# Substitutions in a nanobody directed at chinchilla glutathione transferase

The surface covered by the binder was a largely helical patch of glutathione transferase from Chinchilla lanigera, where acidic side chains lay among histidines, an arginine and several hydrophobic residues. The binder was a 114-residue nanobody. All structures and outcomes described here were computed, and none was measured experimentally.

Target sequence: LAGKTAIEQCQVDAIVDTLNDFMSSFPWTEKNQEVKSHVFNELLTREAPHLLQDLETYLGDKEWLIGNSVTWADFYWDICSTTLLVFKPDLLDSHLRLVTLRKKVQAIPRIAAWVQRRPQTKL

Starting nanobody: DVQLQESGGGLVQAGGSLRLSCAASGSLSGMRLVGWWRQAPGKEREFVARINRYGDILLADSVKGRFTISIDSAENTLALQMNRLKPEDTAVYYCFAVRKTIYWGQGTQVTVSS

Backbone model:
């Protein structure tokens, strides 16, 4: 899931770092609800559209963010976007390519679901 | 990690002006948001103004047309120019910045006498 070449591995790391920097900027533990709501709204309505446009431009017509197969960048996009959609359900209404990518990632069987269906030892 | 220190508060007559300044230990250009909140006695903290990293400015409705927010890149300071001050502007003014978390200054008192 790290990309097949050194260049692809660097590209995966760059995408993941960009997403993580954005997600970590949310005040998840802020106790003042008015401040928390204001910063959440600012990030979701003013900053997120720029990130999403950049990410969609990077994806372009490709099947995956990097290379010819799924990488951690695609999984982390799904994790981050699923979290953000809880707070802003219409976030991706204008980003069909990113929605398609989410659906493709979500169609991949999970390791946990695989373990549950195949309760063999030796994981 | 980031320290913020406000200055420029004080006592001023209604109709007067003050300029608040906020010095930062880290680059303000690296922040996602920088701005000002205020808290009057017995009231909740209230949004005043912010600049995001794209240069977009938002002012609370109560201060539009009277307050101006800016960054001095050379001095690495955030400023709030407050004109036509009213007694209802009396509050402690807090500088805030968002990067990895929310950073707050200690606050500076603004008192507007009638």
């Amino acid at each position: 899931l790290a990309g097949k070449t050194a260049i692809e591995q660097c590209q995966v790391d760059a995408i993941v770092d960009t997403l993580n920097d954005f997600m970590s900027s949310f005040p998840w533990t802020e106790k003042n609800q008015e401040v928390k709501s204001h910063v959440f709204n600012e990030l979701l309505t003013r900053e997120a559209p720029h990130l999403l446009q950049d990410l969609e431009t990077y994806l372009g017509d490709k099947e995956w963010l990097i290379g010819n197969s799924v990488t951690w960048a695609d999984f982390y996009w799904d994790i981050c976007s699923t979290t953000l959609l809880v707070f802003k359900p219409d976030l991706l209404d204008s980003h069909l390519r990113l929605v398609t990518l989410r659906k493709k990632v979500q169609a991949i069987p999970r390791i946990a679901a695989w373990v549950q269906r195949r309760p063999q030892t030796k994981l | 990690d980031v320290q913020l220190q406000e200055s420029g508060g004080g006592l001023v007559q209604a109709g007067g002006s003050l300029r608040l300044s906020c010095a930062a230990s880290g680059s303000l250009s690296g922040m996602r948001l920088v701005g000002w909140w205020r808290q009057a006695p017995g009231k909740e903290r209230e949004f005043v103004a912010r600049i995001n990293r794209y240069g977009d400015i938002l002012l609370a409705d109560s201060v539009k047309g009277r307050f101006t927010i800016s960054i001095d890149s050379a001095e690495n300071t955030l400023a709030l120019q407050m004109n036509r001050l009213k007694p209802e502007d009396t509050a402690v003014y807090y500088c805030f910045a968002v990067r990895k978390t929310i950073y707050w200054g200690q606050g500076t008192q603004v008192t507007v006498s009638s």

Residues were numbered sequentially along each chain, not by an antibody convention. In the starting design, Arg32 in the first binding loop (CDR1) reached target Asp21, Phe22, Ser25 and Glu47. CDR2 faced target Glu42, Arg46, Glu47 and His50, while CDR3 met target Pro27, Glu30 and Val39. Aromatic framework residues covered target Glu34, Val35 and His38. Each mutant was compared with the baseline, meaning the best design up to that point.

## 1. Asparagine 52 to glutamine

Changing asparagine 52 to glutamine gave a worse predicted interface than the baseline's. The CDR2 asparagine had only grazed target Glu42 and Arg46, and the mutant could not be placed reliably. Glutamine keeps the amide but adds a methylene, suggesting that length mattered here.

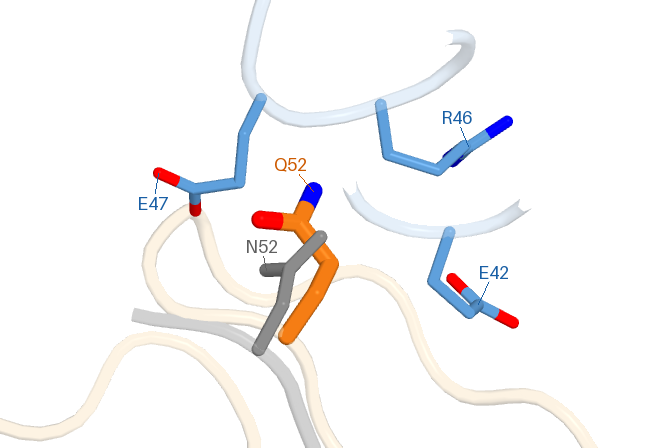
Asparagine 52 to glutamine near target Glu42, Arg46 and Glu47, with the old side chain gray, the new one orange and target residues blue. Here and below, any dashes link polar atoms that lie close in one sampled model; the text follows the consensus of the predictions, so the two can differ.

## 2. Tyrosine 54 to arginine

In the tyrosine 54 to arginine mutant, predicted recognition of the target was far poorer than in the baseline. The CDR2 ring had rested against target Glu47 and His50, and no dependable binding mode emerged without it. A flexible cation apparently could not replace a flat aromatic surface, even beside a glutamate.

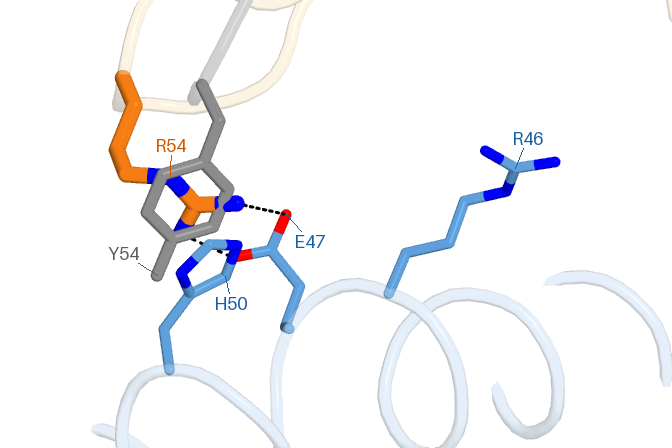
Tyrosine 54 to arginine, with target Arg46, Glu47 and His50.

## 3. Asparagine 52 to serine

With asparagine 52 changed to serine, binding was predicted to be reduced. The light contact with target Glu42 and Arg46 gave way to an uncertain placement. Shortening this side chain had thus fared poorly, as had lengthening it, a sensitivity that its sparse contacts did not explain.

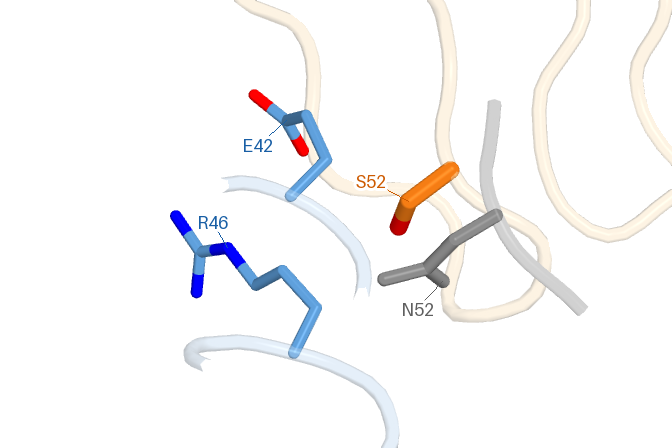
Asparagine 52 to serine, with target Glu42 and Arg46.

## 4. Positions 53, 54, 100 and 102

When arginine 53 was changed to serine, tyrosine 54 to methionine, lysine 100 to leucine and isoleucine 102 to phenylalanine, the baseline was predicted to be much the better binder. The original CDR2 pair had supplied a salt bridge to target Glu47 and packing against Glu47 and His50. In CDR3, Lys100 had skimmed target Ser24 and Ser25, and Ile102 had covered target Pro27 and Glu30. The mutant had no reliable orientation, and no single substitution could be blamed.

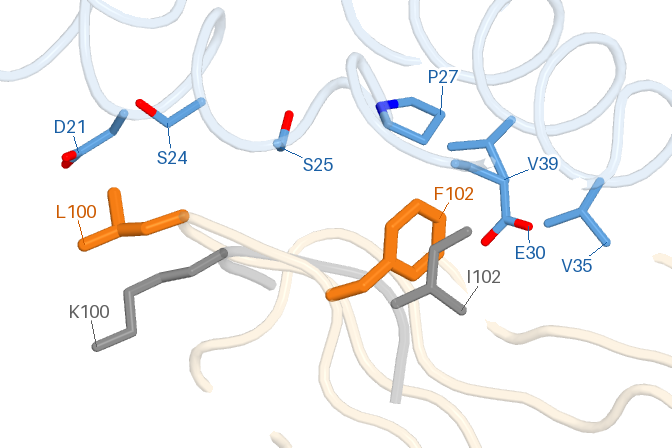
Isoleucine 102 to phenylalanine and lysine 100 to leucine, with target residues including Ser24, Ser25, Pro27 and Glu30.

## 5. Tyrosine 54 to glutamate

Tyrosine 54 to glutamate produced what was expected to be a far poorer binder than the baseline. The ring that had met target Glu47 and His50 was gone, and the complex was poorly defined. Repulsion from Glu47 may have contributed, but arginine had also fared badly, so loss of the ring was the likelier common cause.

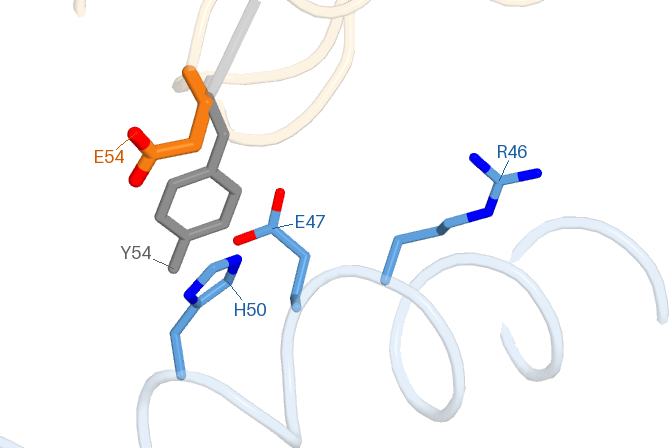
Tyrosine 54 to glutamate, with target Arg46, Glu47 and His50.

## 6. Positions 32, 33, 52 and 102

With arginine 32 changed to lysine, leucine 33 to valine, asparagine 52 to phenylalanine and isoleucine 102 to proline, the nanobody fell far short of the baseline in predicted binding. No convincing complex was obtained. Arg32 had hydrogen bonded to target Ser25 and the Asp21 backbone while pairing with Glu47, a network that lysine's single amine would struggle to reproduce. The other substitutions involved contacts with target Glu42, Arg46, Pro27 and Glu30, however, so the cause remained open.

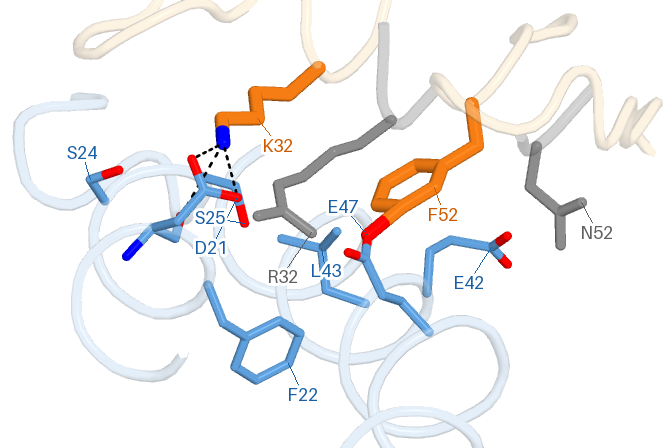
Arginine 32 to lysine and asparagine 52 to phenylalanine, with target residues including Asp21, Ser25, Glu42 and Glu47.

## 7. Positions 53, 54, 99 and 100

Changing arginine 53 to histidine, tyrosine 54 to leucine, arginine 99 to leucine and lysine 100 to glutamine gave a far worse predicted interface than the baseline's. The CDR2 pair had engaged target Glu47 and His50, whereas the CDR3 pair had only brushed the area of target Ser24 and Ser25. The new contacts could not be established. Losing the ring plausibly contributed, as might removing positive charge opposite an acidic surface.

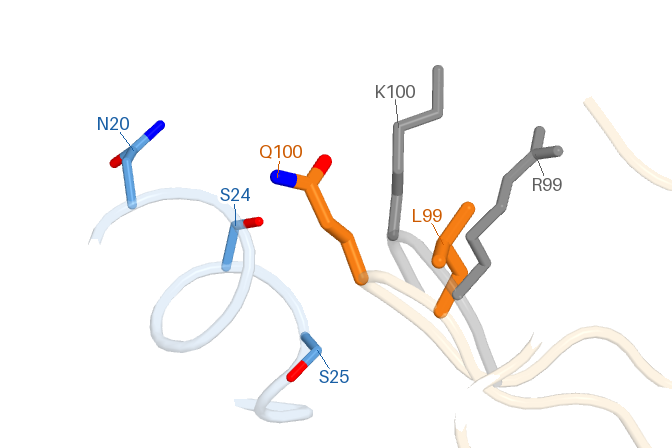
Lysine 100 to glutamine and arginine 99 to leucine, superimposed on the earlier design's pose beside target Asn20, Ser24 and Ser25.

## 8. Asparagine 52 to aspartate

In the asparagine 52 to aspartate mutant, predicted recognition was about equal to the baseline's. A marginal contact became a salt bridge with target Arg46, while binder Arg32 gained packing against target Leu43 but lost its hydrogen bond to the Asp21 backbone. Aspartate closely matches asparagine in shape, which may explain why it was tolerated where glutamine and serine were not. The starting design remained the baseline.

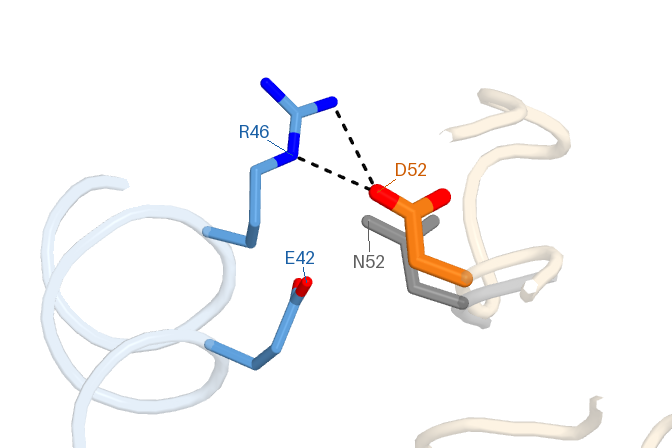
Asparagine 52 to aspartate, with target Glu42 and Arg46.

## 9. Aspartate 56 to glutamate

With aspartate 56 changed to glutamate, binding was predicted to be enhanced. The CDR2 aspartate had made no consistent contact, whereas glutamate formed a salt bridge with target Arg46. The extra methylene presumably brought the same charge within reach of a partner. This mutant became the baseline.

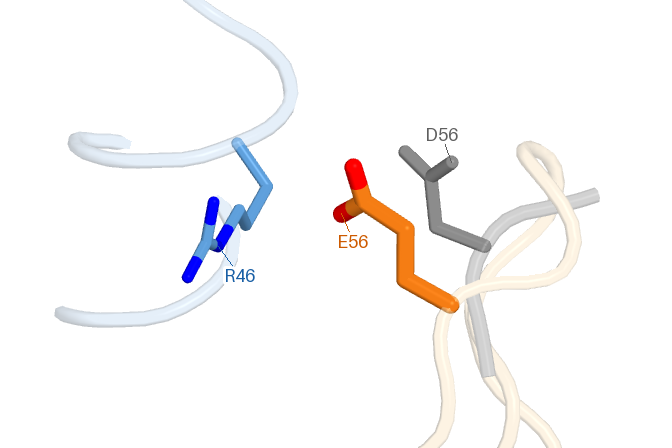
Aspartate 56 to glutamate, with target Arg46.

## 10. Arginine 50 to asparagine

Once arginine 50 was changed to asparagine, the baseline was outperformed in predicted binding. The CDR2 arginine had formed a salt bridge with target Glu42 but lay close to the like charge of target Arg46. Asparagine hydrogen bonded to target His38 and Glu42, probably satisfying the site without that repulsion. Binder Glu56 meanwhile exchanged its salt bridge for a hydrogen bond to target His50. The substitution was carried forward.

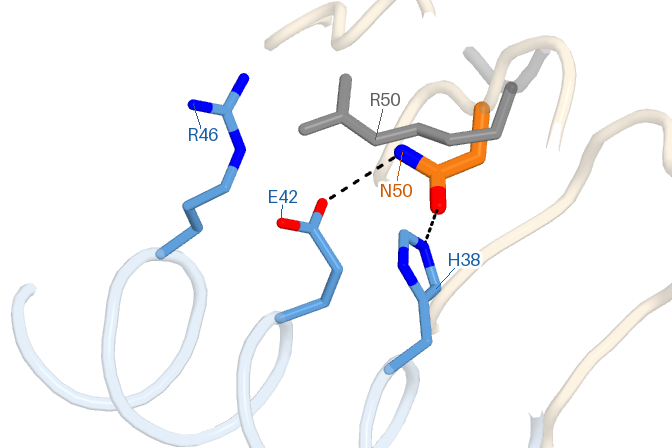
Arginine 50 to asparagine, with target His38, Glu42 and Arg46.

## 11. Leucine 58 to valine

Leucine 58 to valine yielded a binder expected to be on par with the baseline. The CDR2 leucine had lightly touched target His38, Glu42 and Arg46, and the smaller valine settled against Arg46. Either aliphatic side chain seemed adequate, and leucine was retained.

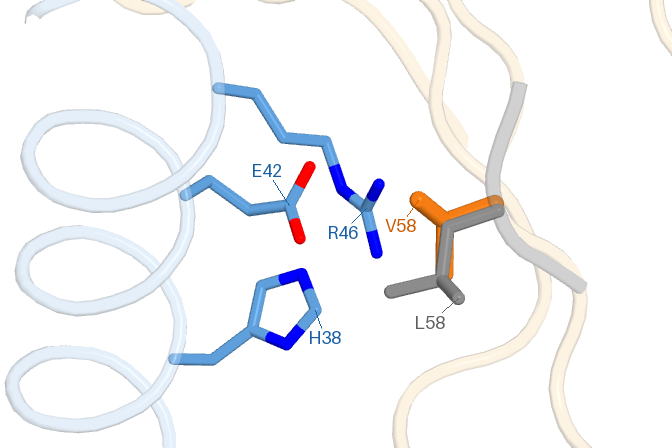
Leucine 58 to valine, with target His38, Glu42 and Arg46.

## 12. Positions 32, 50, 56 and 99

With arginine 32 changed to threonine, asparagine 50 to serine, glutamate 56 to aspartate and arginine 99 to asparagine, the nanobody was predicted to underperform the baseline. Thr32 still lay against target Ser25 and Leu43 but lacked arginine's hydrogen bonds and salt bridge. Ser50 bonded to target Glu42 but not His38, Asp56 lost the bond to target His50, and Asn99 lost a faint contact with target Ser25. The shorter side chains together appeared to thin the polar network.

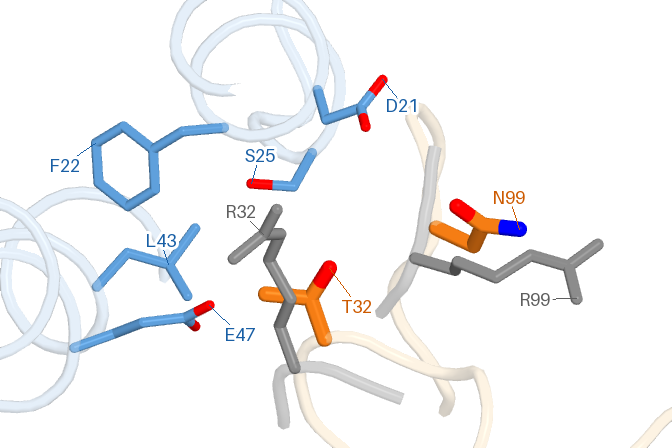
Arginine 32 to threonine and arginine 99 to asparagine, with target Asp21, Phe22, Ser25, Leu43 and Glu47.

## 13. Isoleucine 57 to glutamate

Changing isoleucine 57 to glutamate gave a predicted interface comparable to the baseline's. Both residues at this CDR2 position only grazed target Arg46, so a nearby opposite charge was not enough to create a salt bridge. The substitution was not kept.

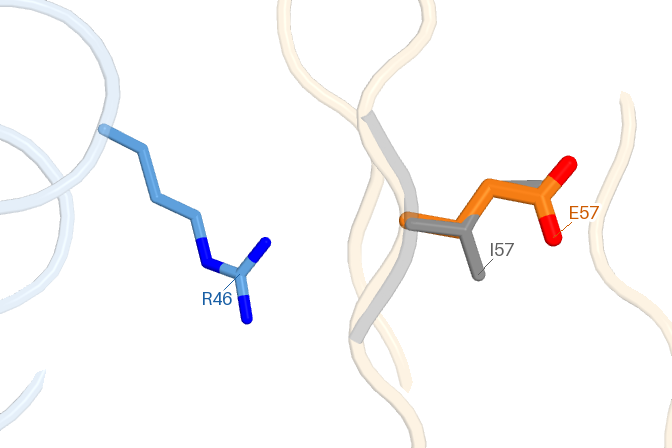
Isoleucine 57 to glutamate, with target Arg46.

## 14. Arginine 53 to leucine

In the arginine 53 to leucine mutant, modelled recognition was about the same as in the baseline. The salt bridge to target Glu47 dwindled to a slight contact, while binder Leu33 and Asn52 gained packing against target Val39 and Glu47, respectively. The bridge therefore seemed dispensable or readily offset. The baseline was unchanged.

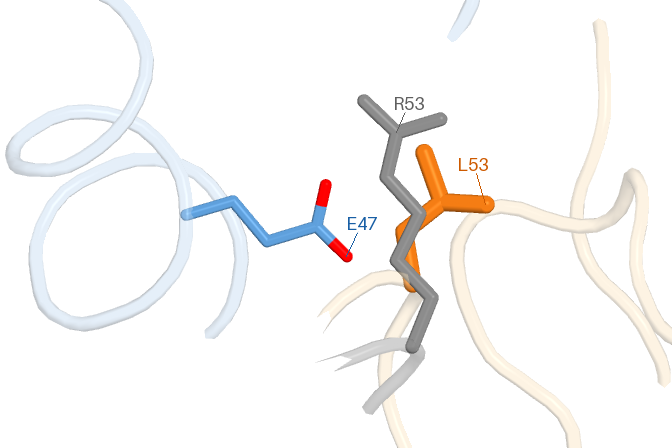
Arginine 53 to leucine, with target Glu47.

## 15. Positions 53, 54, 98 and 102

With arginine 53 changed to lysine, tyrosine 54 to phenylalanine, valine 98 to tyrosine and isoleucine 102 to alanine, binding was predicted to be enhanced. Lys53 preserved the salt bridge to target Glu47, and Phe54 preserved the ring contacts with target Glu47 and His50. In CDR3, Val98 had met only target Val39, whereas Tyr98 also reached target Pro27 and hydrogen bonded to the Ser25 backbone. Ala102 gave up isoleucine's packing against target Pro27 and Glu30.

The large tyrosine may have taken over surface vacated at position 102, although no substitution was tested alone. Elsewhere, binder Leu33 and Phe96 gained contact with target Val39 and Val35, respectively, and Arg32 withdrew from target Phe22, Leu43 and the Asp21 backbone. All four substitutions entered the baseline.

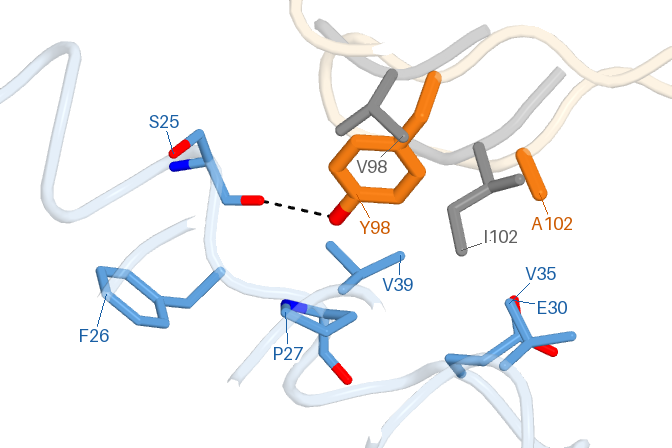
Valine 98 to tyrosine and isoleucine 102 to alanine, with target residues including Ser25, Pro27, Glu30 and Val39.

## 16. Arginine 99 to valine

When arginine 99 was changed to valine, the baseline was matched in predicted binding. Both side chains merely skimmed target Ser25, consistent with a peripheral role. Binder Lys100 gained a salt bridge to target Asp21, while Asn50 lost its hydrogen bond to target Glu42. Arginine was retained.

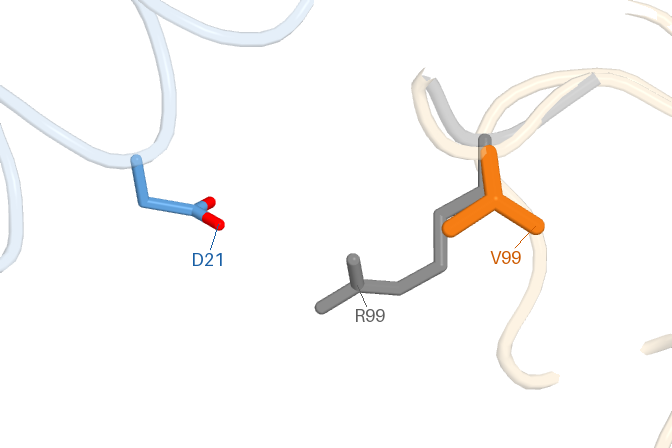
Arginine 99 to valine, with target Asp21.

## 17. Positions 32, 33, 54 and 99

Arginine 32 to glycine, leucine 33 to aspartate, phenylalanine 54 to histidine and arginine 99 to histidine together produced a far poorer predicted binder than the baseline. Gly32 forfeited salt bridges to target Asp21 and Glu47 and the hydrogen bond to Ser25. Asp33 traded packing against target Val39 and Glu42 for a hydrogen bond to His38. His54 kept the ring contacts and bonded to target Glu47, while His99 made no lasting contact. The CDR1 losses offered the likeliest explanation, though they were not isolated.

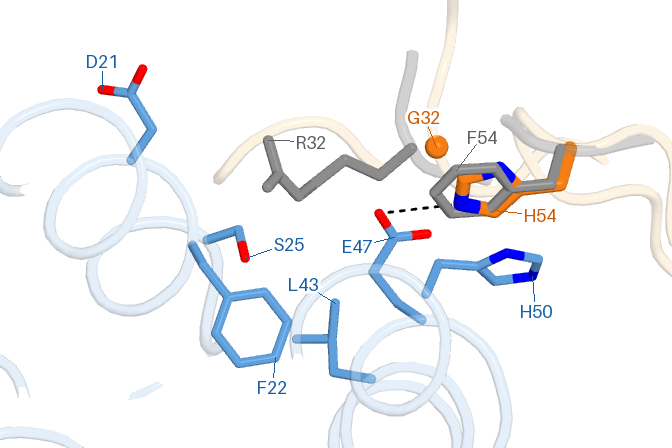
Arginine 32 to glycine and phenylalanine 54 to histidine, with target residues including Asp21, Ser25, Glu47 and His50.

## 18. Leucine 33 to phenylalanine

With leucine 33 changed to phenylalanine, the nanobody was predicted to match the baseline. The ring covered target Val39 and Glu42 as leucine had, and binder Arg32 regained its hydrogen bond to the target Asp21 backbone. The added bulk seemed tolerated without benefit and was not adopted.

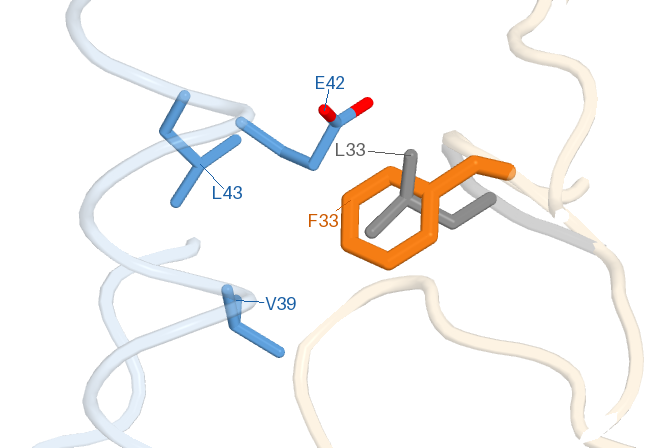
Leucine 33 to phenylalanine, with target Val39, Glu42 and Leu43.

## Final design and target preferences

The best design was mutant 15, which was predicted to bind far better than the starting nanobody. It combined arginine 50 to asparagine, arginine 53 to lysine, tyrosine 54 to phenylalanine, aspartate 56 to glutamate, valine 98 to tyrosine and isoleucine 102 to alanine, and its interface was modelled with confidence.

Final sequence: DVQLQESGGGLVQAGGSLRLSCAASGSLSGMRLVGWWRQAPGKEREFVANINKFGEILLADSVKGRFTISIDSAENTLALQMNRLKPEDTAVYYCFAYRKTAYWGQGTQVTVSS

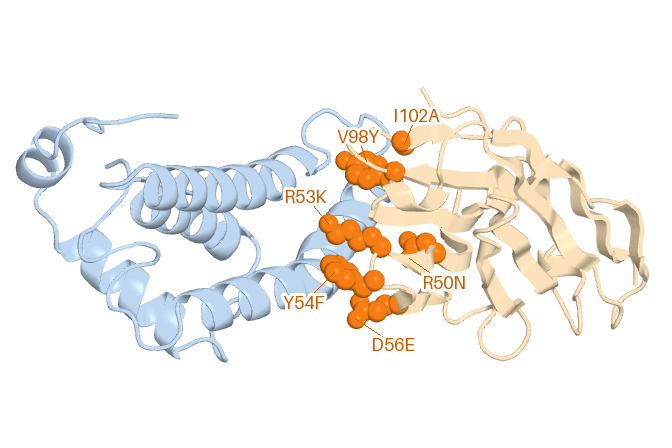
The whole final complex, with the target pale blue, the binder pale orange and side chains that differ from the start as orange spheres.

In CDR2, the predictions favored tyrosine or phenylalanine at 54 against target Glu47 and His50, a neutral amide at 50 facing target His38 and Glu42, and glutamate's reach at 56. They also favored asparagine or aspartate at 52. Evidence from combined substitutions supported arginine at 32 between target Asp21 and Glu47, a hydrophobic residue at 33, and tyrosine at 98 alongside alanine at 102. Framework Trp37, Phe47 and Trp104 covered the target helix around Val35 and His38 but were never varied.

Binder positions 53, 57, 58 and 99 tolerated the single substitutions tried. The predictions disfavored a charged residue at 54, a change of size at 52, arginine at 50 beside target Arg46, and combinations that removed the binder's Arg32.